Redesigning a nanobody against a putative Coprothermobacter transcriptional regulator

The starting design is a nanobody (VHH) modelled against helices, strands and loops of a putative transcriptional regulator from Coprothermobacter.

Target sequence: MLEDNNDLTSKSTNELLACTDSASMEVFRALFRLIRVHGQLVFRMTAQKGFFPGQAVAVSAIARKPGISQRELADCLHVAPPTVANMLKSLEKAGFVEKKIDSVDQRFVRLQLTEKGVNAAENVDKIFSEICEVSLEGLDDEKKQVLIDLLSKITENMMRHLNNLGGASKDDKTAQ

Starting nanobody: EVQLVESGGGLVQAGGSLRLSCVASGIDVSKSYLAWYRQPPGNERDWVATIIRGGTYYADSVKGRFTVSRDNAKNTLYLQMNSLEPEDTATYYCWDIKRKIWGQGTLVTVSS

Computed backbone of the complex, before any changes:
Amino acid sequence: MLEDNNDLTSKSTNELLACTDSASMEVFRALFRLIRVHGQLVFRMTAQKGFFPGQAVAVSAIARKPGISQRELADCLHVAPPTVANMLKSLEKAGFVEKKIDSVDQRFVRLQLTEKGVNAAENVDKIFSEICEVSLEGLDDEKKQVLIDLLSKITENMMRHLNNLGGASKDDKTAQ
Amino acid sequence: EVQLVESGGGLVQAGGSLRLSCVASGIDVSKSYLAWYRQPPGNERDWVATIIRGGTYYADSVKGRFTVSRDNAKNTLYLQMNSLEPEDTATYYCWDIKRKIWGQGTLVTVSS
Repeated sequence: MLEDNNDLTSKSTNELLACTDSASMEVFRALFRLIRVHGQLVFRMTAQKGFFPGQAVAVSAIARKPGISQRELADCLHVAPPTVANMLKSLEKAGFVEKKIDSVDQRFVRLQLTEKGVNAAENVDKIFSEICEVSLEGLDDEKKQVLIDLLSKITENMMRHLNNLGGASKDDKTAQ
Repeated sequence: EVQLVESGGGLVQAGGSLRLSCVASGIDVSKSYLAWYRQPPGNERDWVATIIRGGTYYADSVKGRFTVSRDNAKNTLYLQMNSLEPEDTATYYCWDIKRKIWGQGTLVTVSS
């Protein structure tokens, strides 16, 4: 009967989440919504300054460690070498980054920001500071600590499970 | 005109401590991207630490031993160096990242 497929509530996200109770489902719905909205916010605010989010992160990483190598940058950003190469090509064309060949080992290229690149990094810092302030408005230090503890526990559980699957990304590095 | 003047270097025994100062003029230290570099005898300048609005960052060789800070009222950047090793022997420079201006440097010698 066509009526068996008519219920709009039966095609809901409940079936996709497969959680054992509604509180668990709502936790994951909230996490996914947070990730999506955060991404939208970062994209819009960086675009107003003429950056894509990947460029903003790269400029910030180079500002933090002047002379960082291309390999180190790829590791910090958790991206493949071709992706970093394309980012750097774009950043060089925009006049934000310059390359300096390592005087000891010419196979290594060292990265530093131009004056224009430092100005861009300063704008990126202001953007992420603003995102932090508006996102955490209304949360006092006690609430922030509770949130840190809860998110850390969830992350630890997921990381432990990844390690148990025997394919954990042990070579991945966490960017600062 | 921007000027950076380092001081506080000297001779110290291994395991000792020193605090370097970089007094700035012509820029606002509180709003500037500043770094410490060092040049070991006969070598190129190596990055040591960076301070930006949102934090401090350190080379792996100095993490846990060196601390960057600033005094905005005195427009001064500091490098606190603890647990010094002979390999830390170098001329230390303050660096304005944006304007690419170096100070004159201050010599640190760590004896074994």

Numbering runs sequentially along each chain, not by an antibody scheme. The binder's CDR1 lays Tyr33 against target Ala63, Ala121 and Glu122, while CDR2 meets target Arg64 and CDR3 reaches the helix from Glu115 to Glu122. Framework Trp47 covers target Lys65 and Pro66. However plausible, all structures and binding effects here are predictions, not measurements. Each step modifies the baseline, the best design up to that point.

1. What does Y33H/I97Y/K100H do? Binder Tyr33 hydrogen-bonds to target Asp125 and the Ala121 backbone, Ile97 rests on target Pro66, and Lys100 bonds to the target's Leu113 backbone. Result: A large predicted loss, so the baseline stays. The variant cannot be placed reliably. Histidine may fall short of Asp125, or tyrosine may crowd Pro66, but no single replacement can be blamed.

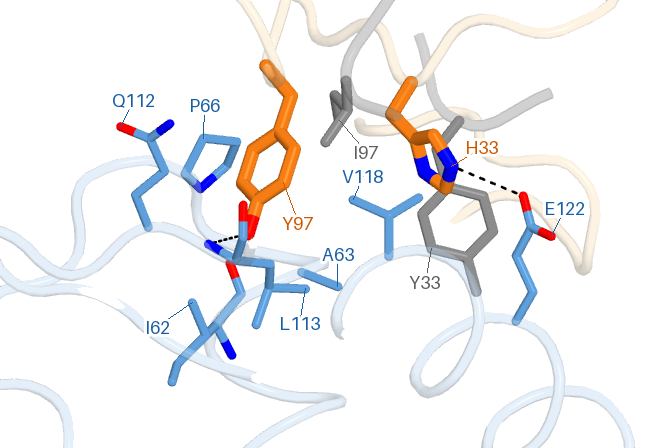
I97Y/Y33H near target Ala63, Pro66 and Glu122, with old side chains gray, new ones orange and target residues blue. These views use one predicted model apiece and draw its polar contacts as dashes; the text follows the consensus of the predictions, so the two can differ.

2. How does Y33K/I52P/Y57D fare? Binder Tyr33 spans target Ala63 and Ala121, Ile52 grazes target Asp125, and Tyr57 lies against target Arg64 and hydrogen-bonds to it. Result: The modelled interaction gets much weaker, and the variant is dropped. Its position is uncertain. Losing both aromatic rings probably costs more than the new charges recover, and proline may distort CDR2.

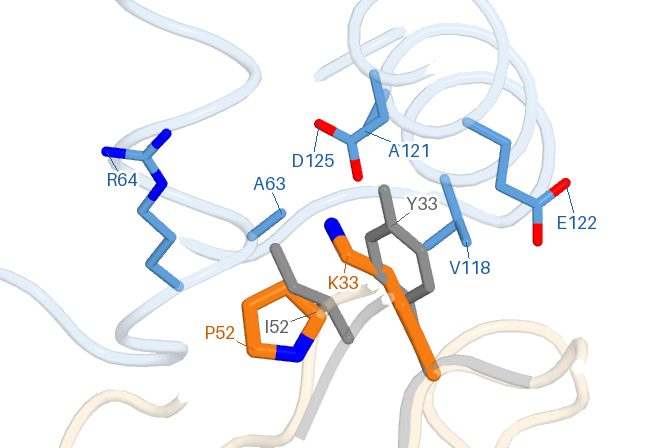
Y33K/I52P laid onto the baseline's pose, near target Ala63, Arg64 and Asp125.

3. What happens with K98E alone? Binder Lys98 runs along target Glu115 and Val118, hydrogen-bonds to Asn119 and forms a salt bridge with Glu122. Result: This is predicted to impair binding severely and is not kept. No dependable pose emerges, but the likely cause is repulsion, since a negative side chain would sit between target Glu115 and Glu122.

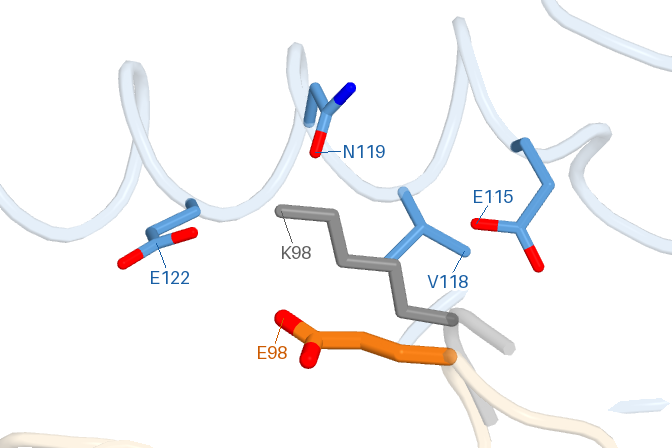
K98E with target Glu115, Val118, Asn119 and Glu122.

4. What comes of K31R? Binder Lys31, in CDR1, only brushes target Glu122. Result: Predicted binding is essentially unchanged, and the baseline keeps lysine. Arginine makes the same marginal contact, suggesting that this position is too peripheral for an exchange of positive side chains to matter.

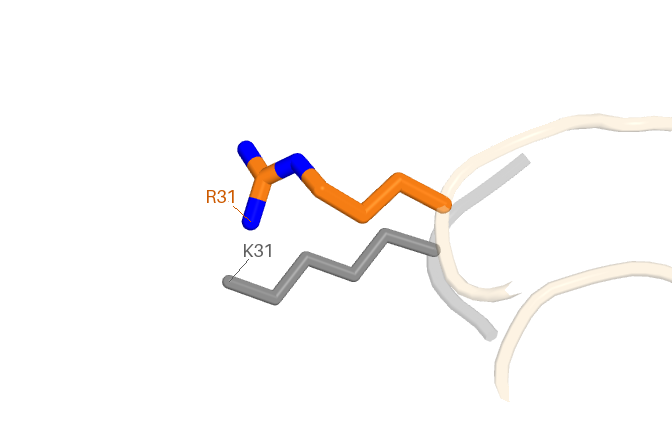
K31R, with no target residue near enough to draw.

5. How does T50S affect the design? Binder Thr50, in CDR2, sits against target Arg64 and hydrogen-bonds to its backbone. Result: The replacement is expected to hurt, so threonine stays. The new contacts cannot be assigned with confidence. Serine retains a hydroxyl, so threonine's methyl group may matter for filling space or orienting the hydrogen bond.

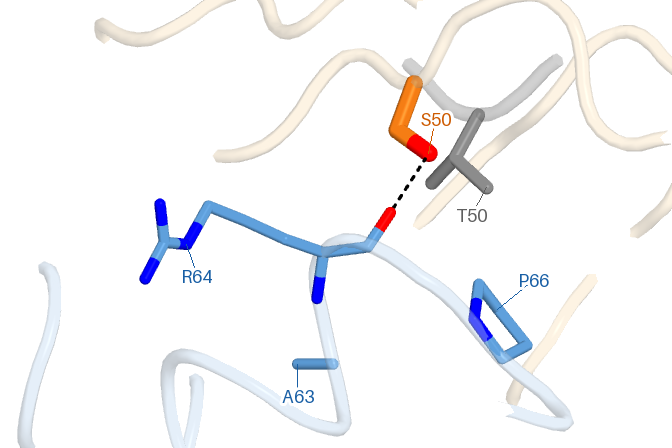
T50S beside target Ala63, Arg64 and Pro66.

6. What follows from Y57F/K98R/K100Q? Binder Tyr57 hydrogen-bonds to target Arg64, Lys98 pairs with target Glu122, and Lys100 bonds to the target's Leu113 backbone. Result: The combination is predicted to diminish binding greatly and is set aside. Phenylalanine lacks tyrosine's hydrogen-bonding hydroxyl, but without a trustworthy pose the contacts cannot explain why such mild replacements cost so much.

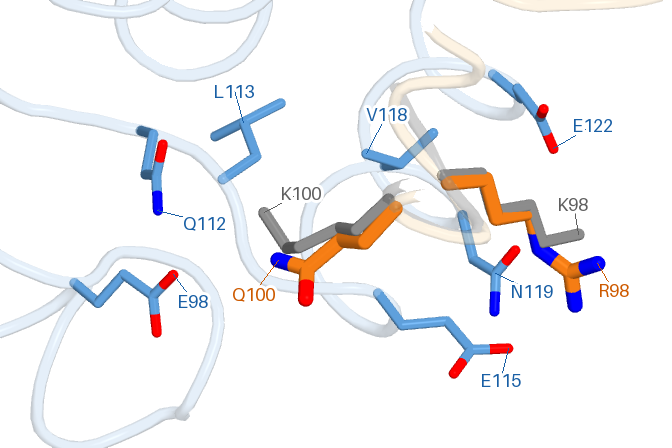
K98R/K100Q laid onto the baseline's pose, near target Gln112, Leu113 and Glu122.

7. What does I97Q/K98R/K100Q do in CDR3? Binder Ile97 touches target Pro66, while Lys98 and Lys100 engage target Glu122 and Leu113, respectively. Result: The set is predicted to improve binding and becomes the baseline. Gln97 hydrogen-bonds to the target's Ala63 backbone and contacts Pro66 and Val118. Arg98 preserves lysine's contacts. Gln100 keeps the Leu113 bond and adds hydrogen bonds to target Glu98 and Gln112, and binder Trp95 settles against target Pro66 and Gln112. The glutamine amides, able to donate and accept hydrogen bonds, probably suit these polar groups. Step 6 shared K98R/K100Q, so the difference lies in gaining Gln97, retaining Tyr57, or both.

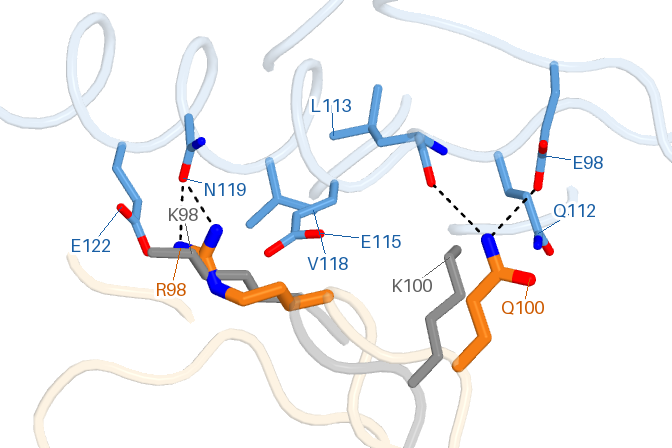
K98R/K100Q with target Glu98, Gln112, Leu113 and Glu122.

8. How does CDR2 respond to T50Q/R53Y/Y57R? Binder Thr50 and Tyr57 both hydrogen-bond to target Arg64, and Arg53 leans on target Lys126. Result: The modelled interaction becomes far weaker, leaving the baseline as it is. No clear placement is found. Glutamine may be too long for threonine's space, and Arg57 would bring a like charge toward target Arg64.

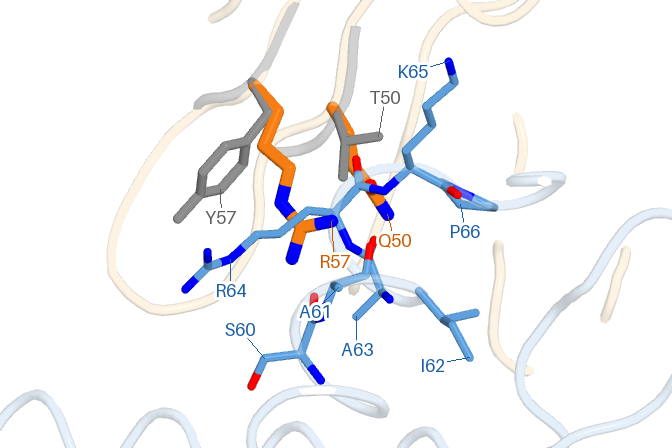
Y57R/T50Q laid onto the baseline's pose, along target Ser60 to Pro66.

9. What is the effect of S32A/G54F/Q97M? Binder Ser32 has no lasting target contact, Gly54 skims target Asp125, and Gln97 bonds to the target's Ala63 backbone. Result: Predicted binding stays about level, and nothing is carried forward. Ala32 remains out of contact, Phe54 meets target Asp125 and Ser129, and Met97 touches target Ala63, Pro66 and Val118 without the hydrogen bond. Added contact at 54 may offset the bond lost at 97.

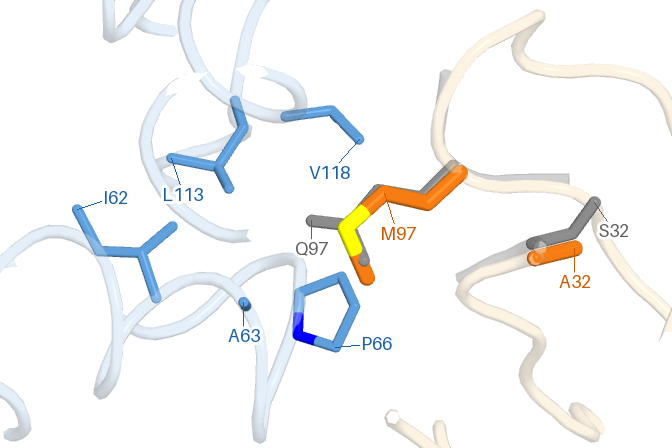
Q97M/S32A with target Ala63, Pro66 and Val118.

10. What happens with Y33H/T50S/R53N? Binder Tyr33 hydrogen-bonds to target Asp125 and the Ala121 and Glu122 backbone, Thr50 holds target Arg64, and Arg53 touches target Lys126. Result: These replacements are expected to hurt badly and are discarded. The binding geometry is unresolved. T50S was unfavorable alone, and a smaller ring at 33 plausibly adds to the damage.

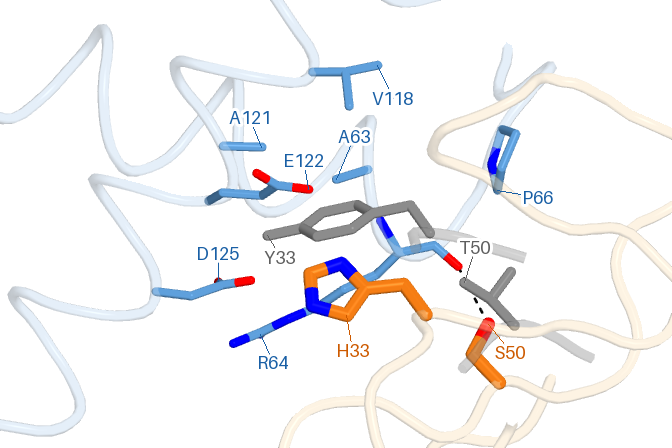
Y33H/T50S near target Ala63, Arg64, Ala121 and Asp125.

11. Where does Y33F/T50P/Y57W lead? Binder Tyr33 hydrogen-bonds to target Asp125, as Thr50 and Tyr57 do to target Arg64. Result: A steep predicted loss leaves the baseline in place. Although the variant has no reliable pose, every replacement removes a hydroxyl, so lost hydrogen bonds are a reasonable explanation. Proline could also strain the backbone.

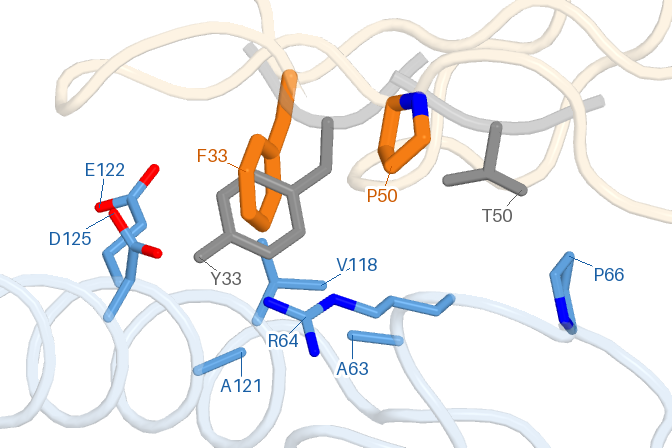
Y33F/T50P near target Arg64, Ala121 and Asp125.

12. How does T50N fare alone? Binder Thr50 nestles against target Arg64, bonded to its backbone. Result: Asparagine is predicted to impair binding sharply and is rejected. Its contacts are uncertain. Together with the serine result, this suggests that polarity is not enough and that the site favors threonine's compact, branched shape.

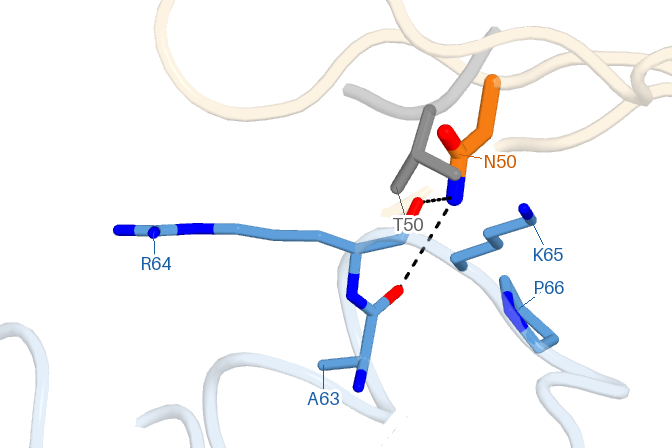
T50N beside target Ala63, Arg64, Lys65 and Pro66.

13. What comes of Y33G/R53G/Y57R? Binder Tyr33 covers target Ala63, Ala121 and Glu122, Arg53 contacts target Lys126, and Tyr57 flanks target Arg64. Result: The modelled interaction gets much weaker, and the baseline stands. No convincing pose appears. Glycine at 33 would leave a gap, and Arg57 may repel target Arg64, though their effects cannot be separated.

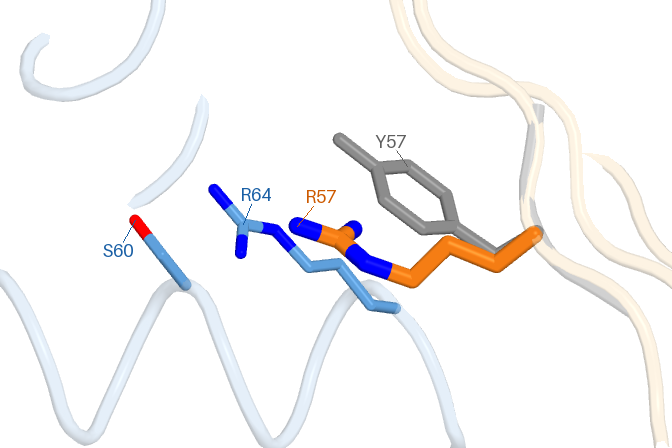
Y57R laid onto the baseline's pose, near target Ser60 and Arg64.

14. What does I52T/G54F/Y57F do? Binder Ile52 lightly touches target Ala63, Arg64 and Asp125, Gly54 grazes target Asp125, and Tyr57 rests on and hydrogen-bonds to target Arg64. Result: The combination is predicted to boost binding and is the new baseline. Thr52 makes no persistent contact, Phe54 spreads across target Asp125, Lys126 and Ser129, and Phe57 stays against Arg64 without the hydrogen bond. The ring at 54 plausibly covers helix surface that glycine left open, but no step isolates it. Y57F also appeared in step 6, so its effect may depend on the accompanying replacements.

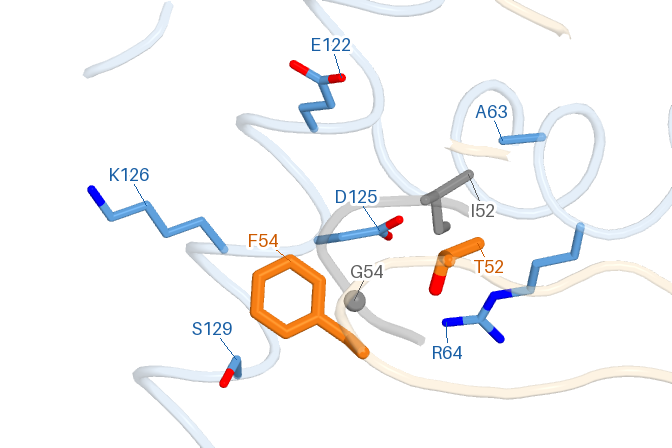
G54F/I52T with target Arg64, Asp125, Lys126 and Ser129.

15. What follows from R53P? In this baseline, binder Arg53 in CDR2 has no consistent contact with the target. Result: A predicted gain, and proline joins the baseline. Pro53 makes no lasting contact either, although binder Tyr33 now also touches target Val118. The effect is probably indirect: proline may stiffen the loop beside Phe54, or removing arginine may ease repulsion from target Lys126.

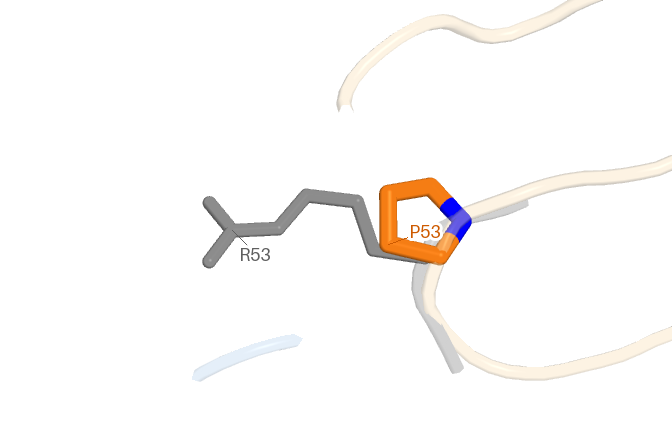
R53P, with no target residue near enough to draw.

16. How does Y33F/F54L/Q100E fare? Binder Tyr33 hydrogen-bonds to target Asp125, Phe54 covers target Asp125, Lys126 and Ser129, and Gln100 bonds to target Glu98, Gln112 and Leu113. Result: The set is predicted to diminish binding greatly and is not adopted. Phe33 loses the Asp125 bond and Val118 contact, and Leu54 reaches only Asp125. Binder Glu100 keeps the Gln112 bond and forms a salt bridge with target Lys100, but loses the Leu113 bond and faces the like charge of target Glu98. Binder Arg98 also loses contact with target Glu115. Together these costs probably outweigh the new salt bridge.

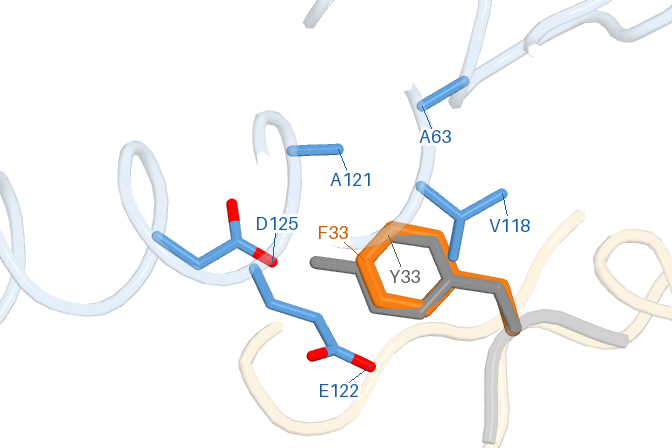
Y33F with target Ala63, Val118, Ala121 and Asp125.

The best design comes from step 15. It carries I52T/R53P/G54F/Y57F/I97Q/K98R/K100Q and is predicted to bind far better than the start, with a confidently modelled interface.

Final nanobody: EVQLVESGGGLVQAGGSLRLSCVASGIDVSKSYLAWYRQPPGNERDWVATITPFGTFYADSVKGRFTVSRDNAKNTLYLQMNSLEPEDTATYYCWDQRRQIWGQGTLVTVSS

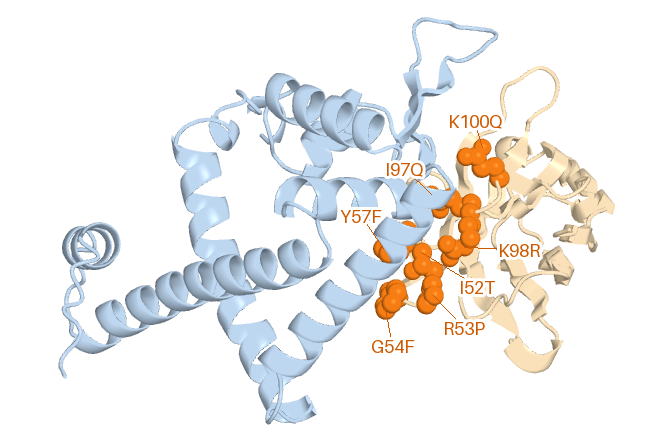
The whole final complex, with the target pale blue, the binder pale orange and side chains that differ from the start as orange spheres.

What does this target want from a binder? Along the target helix from Glu115 to Ser129, the predictions favor tyrosine at binder position 33, offering a ring and a hydroxyl for Asp125, and a positive side chain at 98 for Glu122. Around target Arg64, they favor threonine at 50 and tyrosine or, in some combinations, phenylalanine at 57. Binder Trp47 and Trp95 cover target Pro66, though neither was varied.

Glutamines at binder positions 97 and 100 and phenylalanine at 54 are favored as parts of combinations, while proline at 53 is expected to help without touching the target. The predictions argue most directly against glutamate at binder position 98 and serine or asparagine at 50. Combined replacements also caution against replacing Tyr33, putting a charge at 57 or placing an acid at 100.